Q: The target is a phosphohistidine phosphatase from Hyphomicrobiales, with this sequence: MPKLLLLRHAKSDWHSGARTDFERPLNARGREAAEAMGAFMAAEGLAPDLVLCSPSKRTRETLELVAKSLQLPEDVRFPEVLYEENDGDYQAVLRNEAGEARCCLVVGHNPMTYEAALSLAGDGASHDMARLAVKYPSGTLSILEFDAPWAELKTGSGRLTGYVRPADLTS

The starting antibody Fv, numbered sequentially along its heavy (HC) and light (LC) chains, is: VH: EVQLVESGGGLVQPGGSLRLSCAASGFIFSDYNIHWVRQAPGKGLEWVASIQVFLGYTYYADSVKGRFTISADTSKNTAYLQMNSLRAEDTAVYYCARSQSHPFDYWGQGTLVTVSS VL: DIQMTQSPSSLSASVGDRVTITCRASQRIYGNRYLAWYQQKPGKAPKLLIYSTSKLHSGVPSRFSGSRSGTDFTLTISSLQPEDFATYYCQQSQNPSSRTFGQGTKVEIK

Co-folded model of the target and the binder:
């Protein structure tokens, strides 16, 4: 049964002096949030056997900080398509790249992360579905489970089994 | 173009040490795993060690644990194999290879290590 | 550790022949993604042929194919060409701390 861990990068620093958007790093709050999310994932036993991470600075930093608590697999990939503006289709990336993974962690950007979560979640607990319908803040994790192989992912094919924001971890 | 260039092979006495280098170019070094595979004269392939460069995870064959250390220097795009307490059965051509997931999709040309008195 | 036993250890064949090489795992391999095939010519480094049990690496001719039945993995060359005379190795990589190659199969000209 495939499981998707869909993580939006943590809060980034708009005043860092980075020359490009690609190089824009996390801010201090974002770093704390990423570490907290990693600890949460470890405590919940959310251990991926595949990671697909956008190649940008802020997504790589999010992943590094998650790895402080969560044991990540050897198989960590940095597909350029996860960073692409406007037309990144994360559902398509998963269909093409996730293969036989039992649990795939995606670290990406809005709107693509949010669009993927919204489109894939066919059902779930009403509280999680309601929060997903509203927004997808920096550092948010969605947990989705599927009955079919990755190659057969389609709109509504997943069950949302968790929606966790960094703010949820401080209370 | 992808390049992996091994160096540091040579003749060494039993109990000696040698450090192999694998200089990488043509790809983002920290995005890949680097592997050492050896082949004794006239024999098959034997995996030796691997490093997941991004997170620094290392893995070793039982035959070399405690004697060999794999490392990487991302500022130089180079992986290393430190070989200590060398034995005659360590005599082989040592290849470095890369992978992004499981298959070793590119290999260097190899460097010969001879352990002999 | 998972031992990979290749058969045959060598074979002689003519250009145009169908060649089959089998690699048997000593334990179940729980995914196609963990199995690859390599070709090695004398004095050269190995080269990836097939990954994920059956997928051709870029630039590999379609006469090469891979398949599995349980713990048996098969490399097939449908019509042997002169450039295919080489040694072939399977490899499993299920556990990153325990990767094993088969002992190799040498394909020689008859």

A: Every structure and effect on binding here comes from computation, not experiment.

Q: What do HC Asp31→Ser, HC Asn33→Leu and LC Gly31→Arg do?

A: The modelled interface deteriorates sharply, leaving no reliable placement. In CDR-H1, Asp31 had a salt bridge to target Arg60, and Asn33 a hydrogen bond to target Glu74. Serine lacks the charge and leucine cannot hydrogen-bond, though the bulky LC arginine could also contribute.

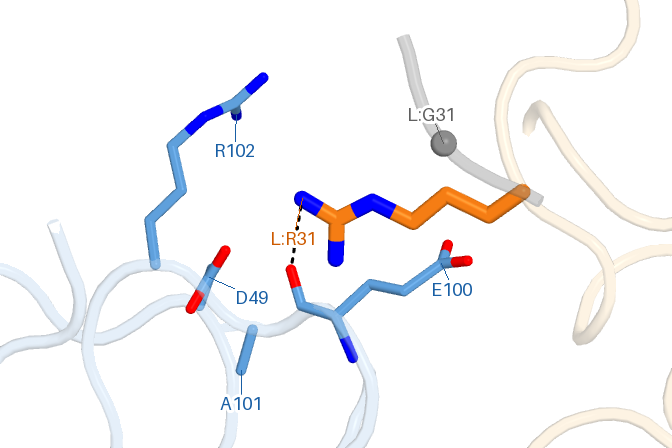
LC Gly31→Arg near target Asp49, Glu100, Ala101 and Arg102, with old side chains gray, new ones orange and target residues blue. Only one of the repeated predictions is pictured each time, with dashes for its possible hydrogen bonds; some don't hold up in repeat predictions, and the text doesn't count them.

Q: And HC Asp31→Phe, HC His102→Phe and LC Thr53→Ala?

A: The modelled interface is essentially unchanged, so the starting design remains the incumbent. HC Phe31 trades the salt bridge for packing against target Pro55, Arg60 and Phe78. The other new residues make no lasting contact, and LC Arg33 loses target Glu100. Gains and losses may cancel.

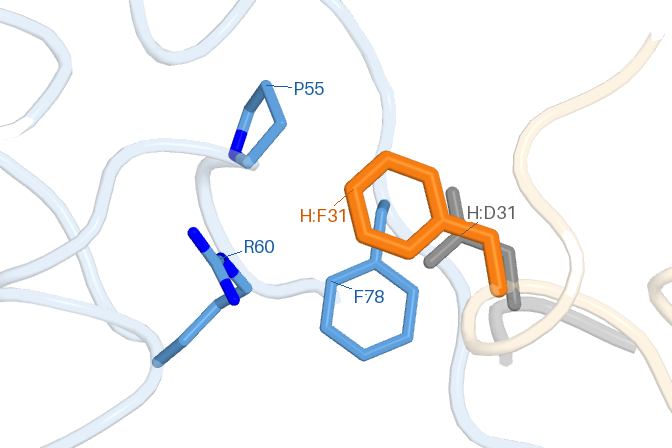
HC Asp31→Phe with target Pro55, Arg60 and Phe78.

Q: What about HC His102→Phe with HC Pro103→Ser and LC His57→Arg?

A: The modelled interface improves, and this mutant becomes the incumbent. In CDR-H3, Phe102 rests against target Asp75, which histidine only grazed, and Ser101 gains hydrogen bonds to target Asp75 and Arg77. Removing proline may let the loop settle, but no single mutation can be credited.

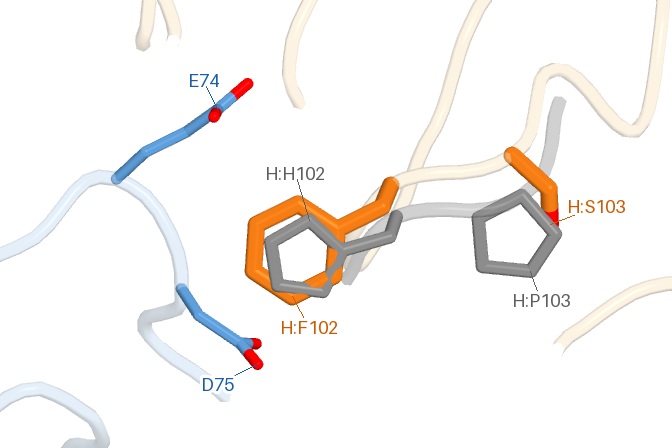
HC His102→Phe and Pro103→Ser with target Glu74 and Asp75.

Q: How do HC Phe54→Ala, Ser101→Asn and Phe102→Met fare?

A: The modelled interface deteriorates badly, and docking becomes uncertain. Phe54, in CDR-H2, lay against target Phe78 and the helix bearing Arg60, Leu63 and Glu64. Alanine cannot fill that space, and the other mutations may disturb the new CDR-H3 contacts.

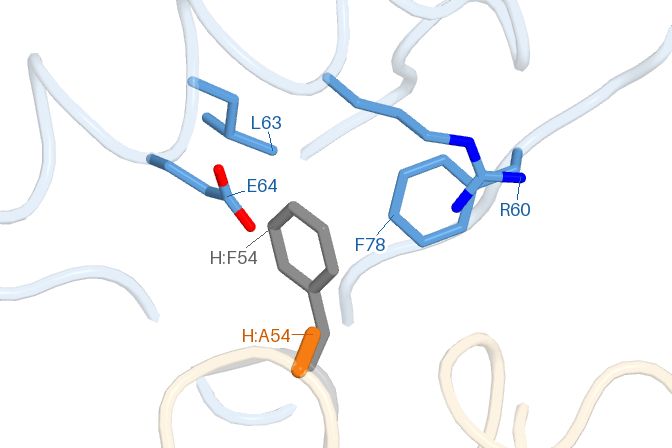
HC Phe54→Ala overlaid on the incumbent's pose, with target Arg60, Leu63, Glu64 and Phe78.

Q: What follows from HC Gln52→Val, Tyr57→Leu and Tyr59→His, all in CDR-H2?

A: A large deterioration, with no dependable model of the complex. Gln52 lay against target Glu74, which Tyr59 brushed. Tyr57 covered target Gln71 and Leu72 and hydrogen-bonded to the Leu72 backbone. Leucine cannot make that bond, a plausible part of the loss.

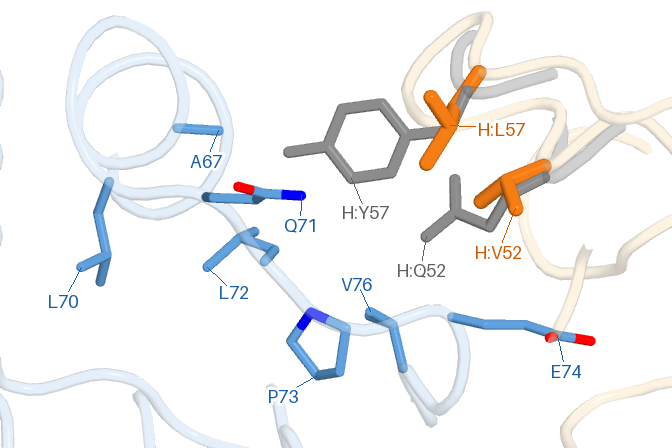
HC Tyr57→Leu and Gln52→Val with target Gln71, Leu72 and Glu74.

Q: Take HC Ser30→Asn, LC Gly31→Ile and LC Arg33→Lys.

A: The modelled interface deteriorates steeply. In CDR-L1, Arg33 had a salt bridge to target Asp49, plus packing and a backbone hydrogen bond with target Glu100. Lysine keeps none of these and sits near target Arg77, suggesting that charge alone is insufficient. LC Ile31 does meet target Glu100, but HC Asn30 has no stable contact and HC Tyr57 stops packing against target Leu72.

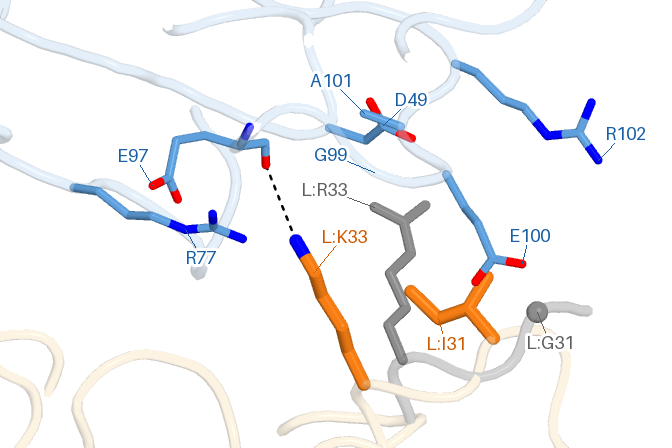
LC Arg33→Lys and Gly31→Ile with target Asp49, Arg77 and Glu100.

Q: What about HC Ile28→Asp, Asp31→Thr and Asn33→Thr?

A: Here the modelled interface deteriorates. Thr31 still touches target Phe78 but has no salt bridge to Arg60, and Thr33 touches target Glu74 without the hydrogen bond. Losing both polar links may explain it. Position 28 stays off the target, while HC Leu55 loses target Ala67.

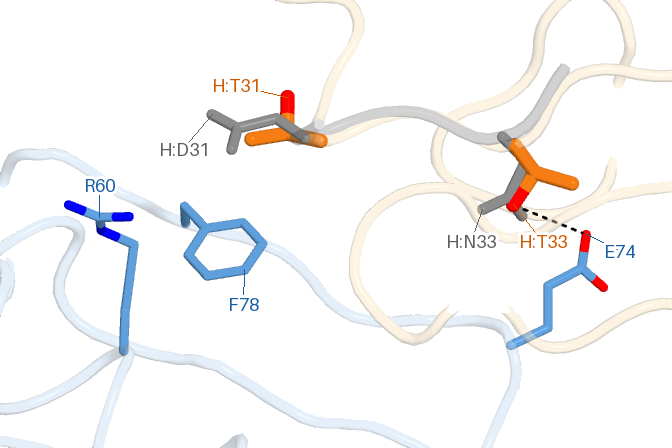
HC Asp31→Thr and Asn33→Thr with target Arg60, Glu74 and Phe78.

Q: And HC Ser30→Phe, Leu55→Thr and Ser101→Val?

A: The deterioration is severe, and the model cannot place the antibody reliably. Valine lacks the hydroxyl that suited Ser101 to target Asp75 and Arg77. Threonine offers less nonpolar surface than Leu55 gave target Ala67 and Leu72, and Phe30 adds bulk near target Arg60. Any could matter.

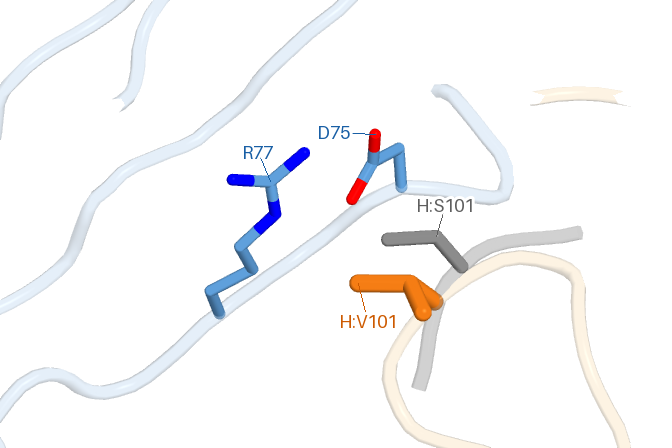
HC Ser101→Val with target Asp75 and Arg77.

Q: What happens with HC Asp31→Arg, Tyr57→Gly and Phe102→Trp?

A: The modelled interface deteriorates greatly, with no trustworthy orientation. Arg31 would put a positive charge beside target Arg60, glycine removes the ring covering target Gln71 and Leu72, and tryptophan may crowd target Asp75.

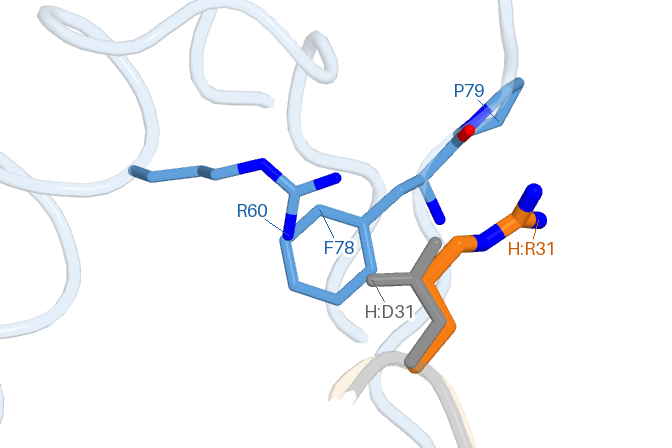
HC Asp31→Arg overlaid on the incumbent's pose, with target Arg60, Phe78 and Pro79.

Q: What does LC Tyr30→Glu do alone?

A: It improves the modelled interface and gives a new incumbent. This CDR-L1 tyrosine had no lasting contact, whereas glutamate just reaches target Arg102. Attraction between opposite charges is a reasonable inference, though no salt bridge appears.

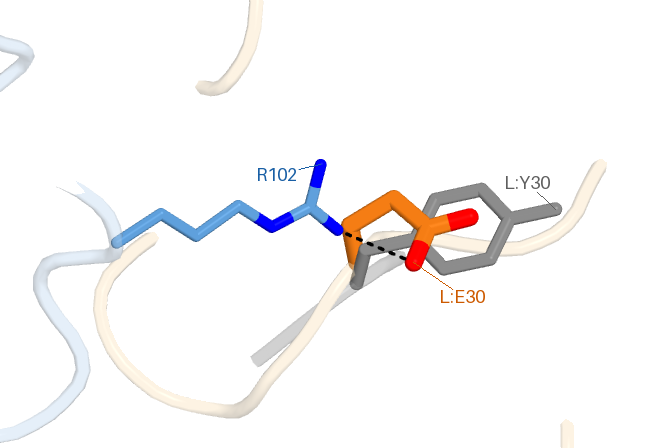
LC Tyr30→Glu with target Arg102.

Q: How about HC Ile28→Thr, HC Asp31→Phe and LC Leu35→Phe?

A: The modelled interface improves, so all three are carried forward. HC Phe31 again exchanges the salt bridge for packing on target Pro55, Arg60 and Phe78, whose rings and flat guanidinium suit an aromatic partner. The other two make no steady contact. Since Phe31 also appeared in a neutral mutant, its benefit may depend on context.

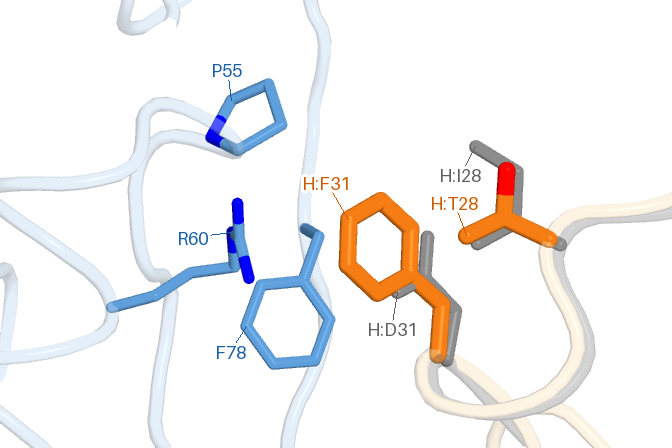
HC Asp31→Phe and Ile28→Thr with target Pro55, Arg60 and Phe78.

Q: And LC Arg33→Trp by itself?

A: The modelled interface deteriorates. Tryptophan lies against target Leu50, Glu100 and Ala101, but gives up the Asp49 salt bridge and the backbone hydrogen bond to Glu100. Those links apparently outweigh both the added packing and relief from the like charge of target Arg102.

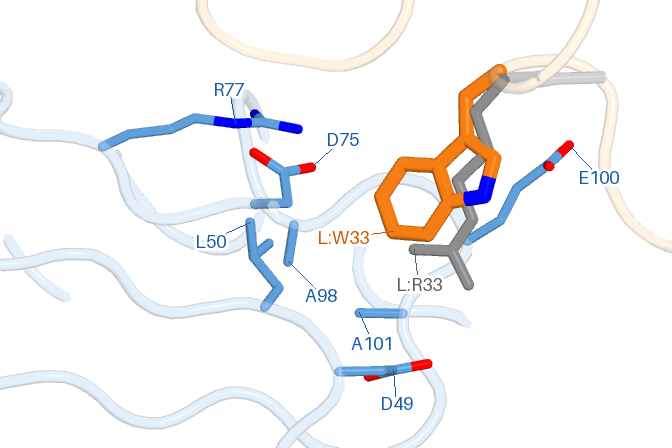
LC Arg33→Trp with target Asp49, Leu50, Glu100 and Ala101.

Q: What comes of HC Phe54→Tyr, HC Ser101→Phe and LC Arg33→Asn?

A: A major deterioration leaves the binding mode unresolved. Three contact sites change together: HC Tyr54 brings a hydroxyl to the target helix, HC Phe101 cannot hydrogen-bond to target Asp75 and Arg77, and LC Asn33 cannot form the salt bridge to target Asp49. Their shares are unknown.

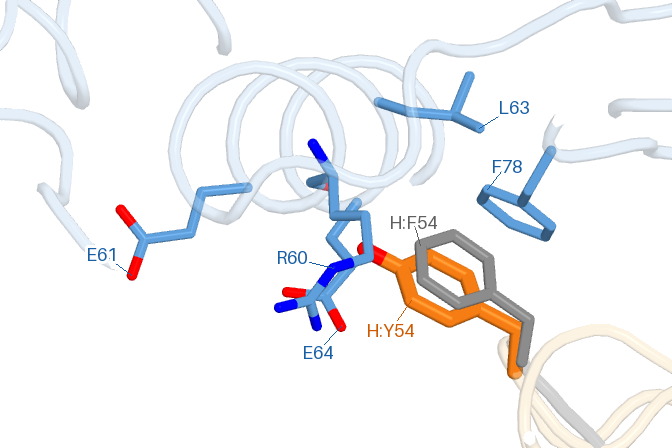
HC Phe54→Tyr overlaid on the incumbent's pose, with target Arg60, Leu63, Glu64 and Phe78.

Q: What about HC Ser30→Asn, Asn33→Gln and Tyr57→Trp?

A: The modelled interface deteriorates. Asn30 only skims the target, and the longer Gln33 touches target Glu74 without hydrogen-bonding. Trp57 keeps packing on target Leu72 but loses its backbone bond and Gln71, while HC Leu55 loses target Ala67. New contacts from HC Gln52 and Phe102 to target Glu74 seem not to compensate.

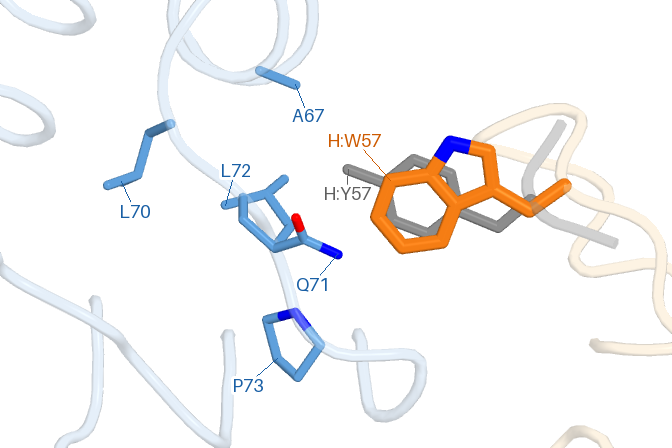
HC Tyr57→Trp with target Ala67, Gln71 and Leu72.

Q: And HC Ser101→Ala, HC Phe102→Val and LC Arg99→Asn?

A: The modelled interface deteriorates markedly. HC Ala101 loses the hydrogen bonds to target Asp75 and Arg77, and HC Val102 falls away from Asp75. Target Glu74 loses both its salt bridge with LC Arg99, in CDR-L3, and its bond with HC Asn33. LC Arg33 leaves target Glu100 and pairs with Asp75, apparently too little to offset these losses.

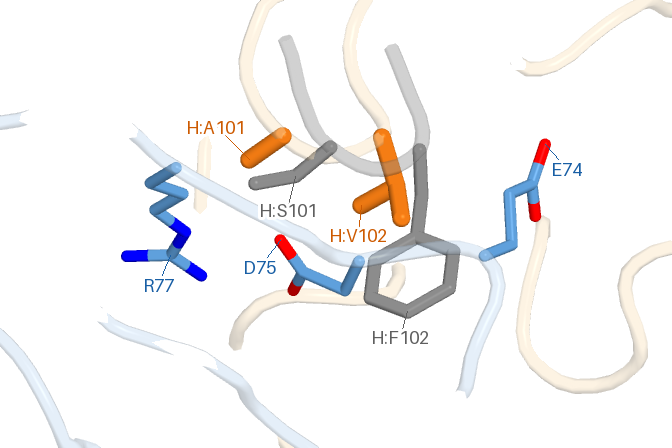
HC Ser101→Ala and Phe102→Val with target Glu74, Asp75 and Arg77.

Q: Which design is best overall?

A: The incumbent, carrying HC Ile28→Thr, Asp31→Phe, His102→Phe and Pro103→Ser with LC Tyr30→Glu, Leu35→Phe and His57→Arg. Its interface is confidently modelled and predicted to be far better than the starting one.

Its sequence is: VH: EVQLVESGGGLVQPGGSLRLSCAASGFTFSFYNIHWVRQAPGKGLEWVASIQVFLGYTYYADSVKGRFTISADTSKNTAYLQMNSLRAEDTAVYYCARSQSFSFDYWGQGTLVTVSS VL: DIQMTQSPSSLSASVGDRVTITCRASQRIEGNRYFAWYQQKPGKAPKLLIYSTSKLRSGVPSRFSGSRSGTDFTLTISSLQPEDFATYYCQQSQNPSSRTFGQGTKVEIK

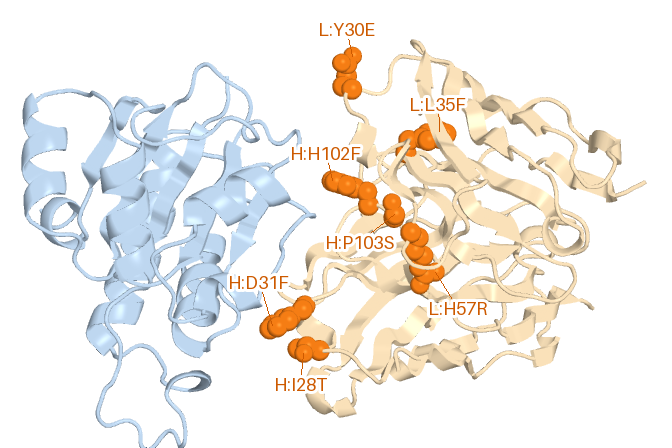
The final complex, target pale blue and binder pale orange, with side chains that differ from the start as orange spheres.

Q: What does this target want from a binder?

A: The predictions favor aromatic and nonpolar packing around the target helix: HC Phe31 and Phe54 against target Arg60 and Phe78, and HC Leu55 against target Ala67 and Leu72. Along the following loop they favor well-fitted polar partners: HC Tyr57 for the Leu72 backbone, HC Asn33 and LC Arg99 for Glu74, and a small hydroxyl at HC 101 for Asp75 and Arg77, with HC Phe102 alongside. They also favor LC Arg33 for target Asp49 and Glu100, and an acid at LC 30 near target Arg102.

They disfavor shrinking the CDR-H2 rings, stripping partners from target Glu74, or replacing HC Ser101 or LC Arg33, even with similar residues. Only the LC Tyr30→Glu and Arg33→Trp effects are isolated; the other preferences are inferred from combined mutations.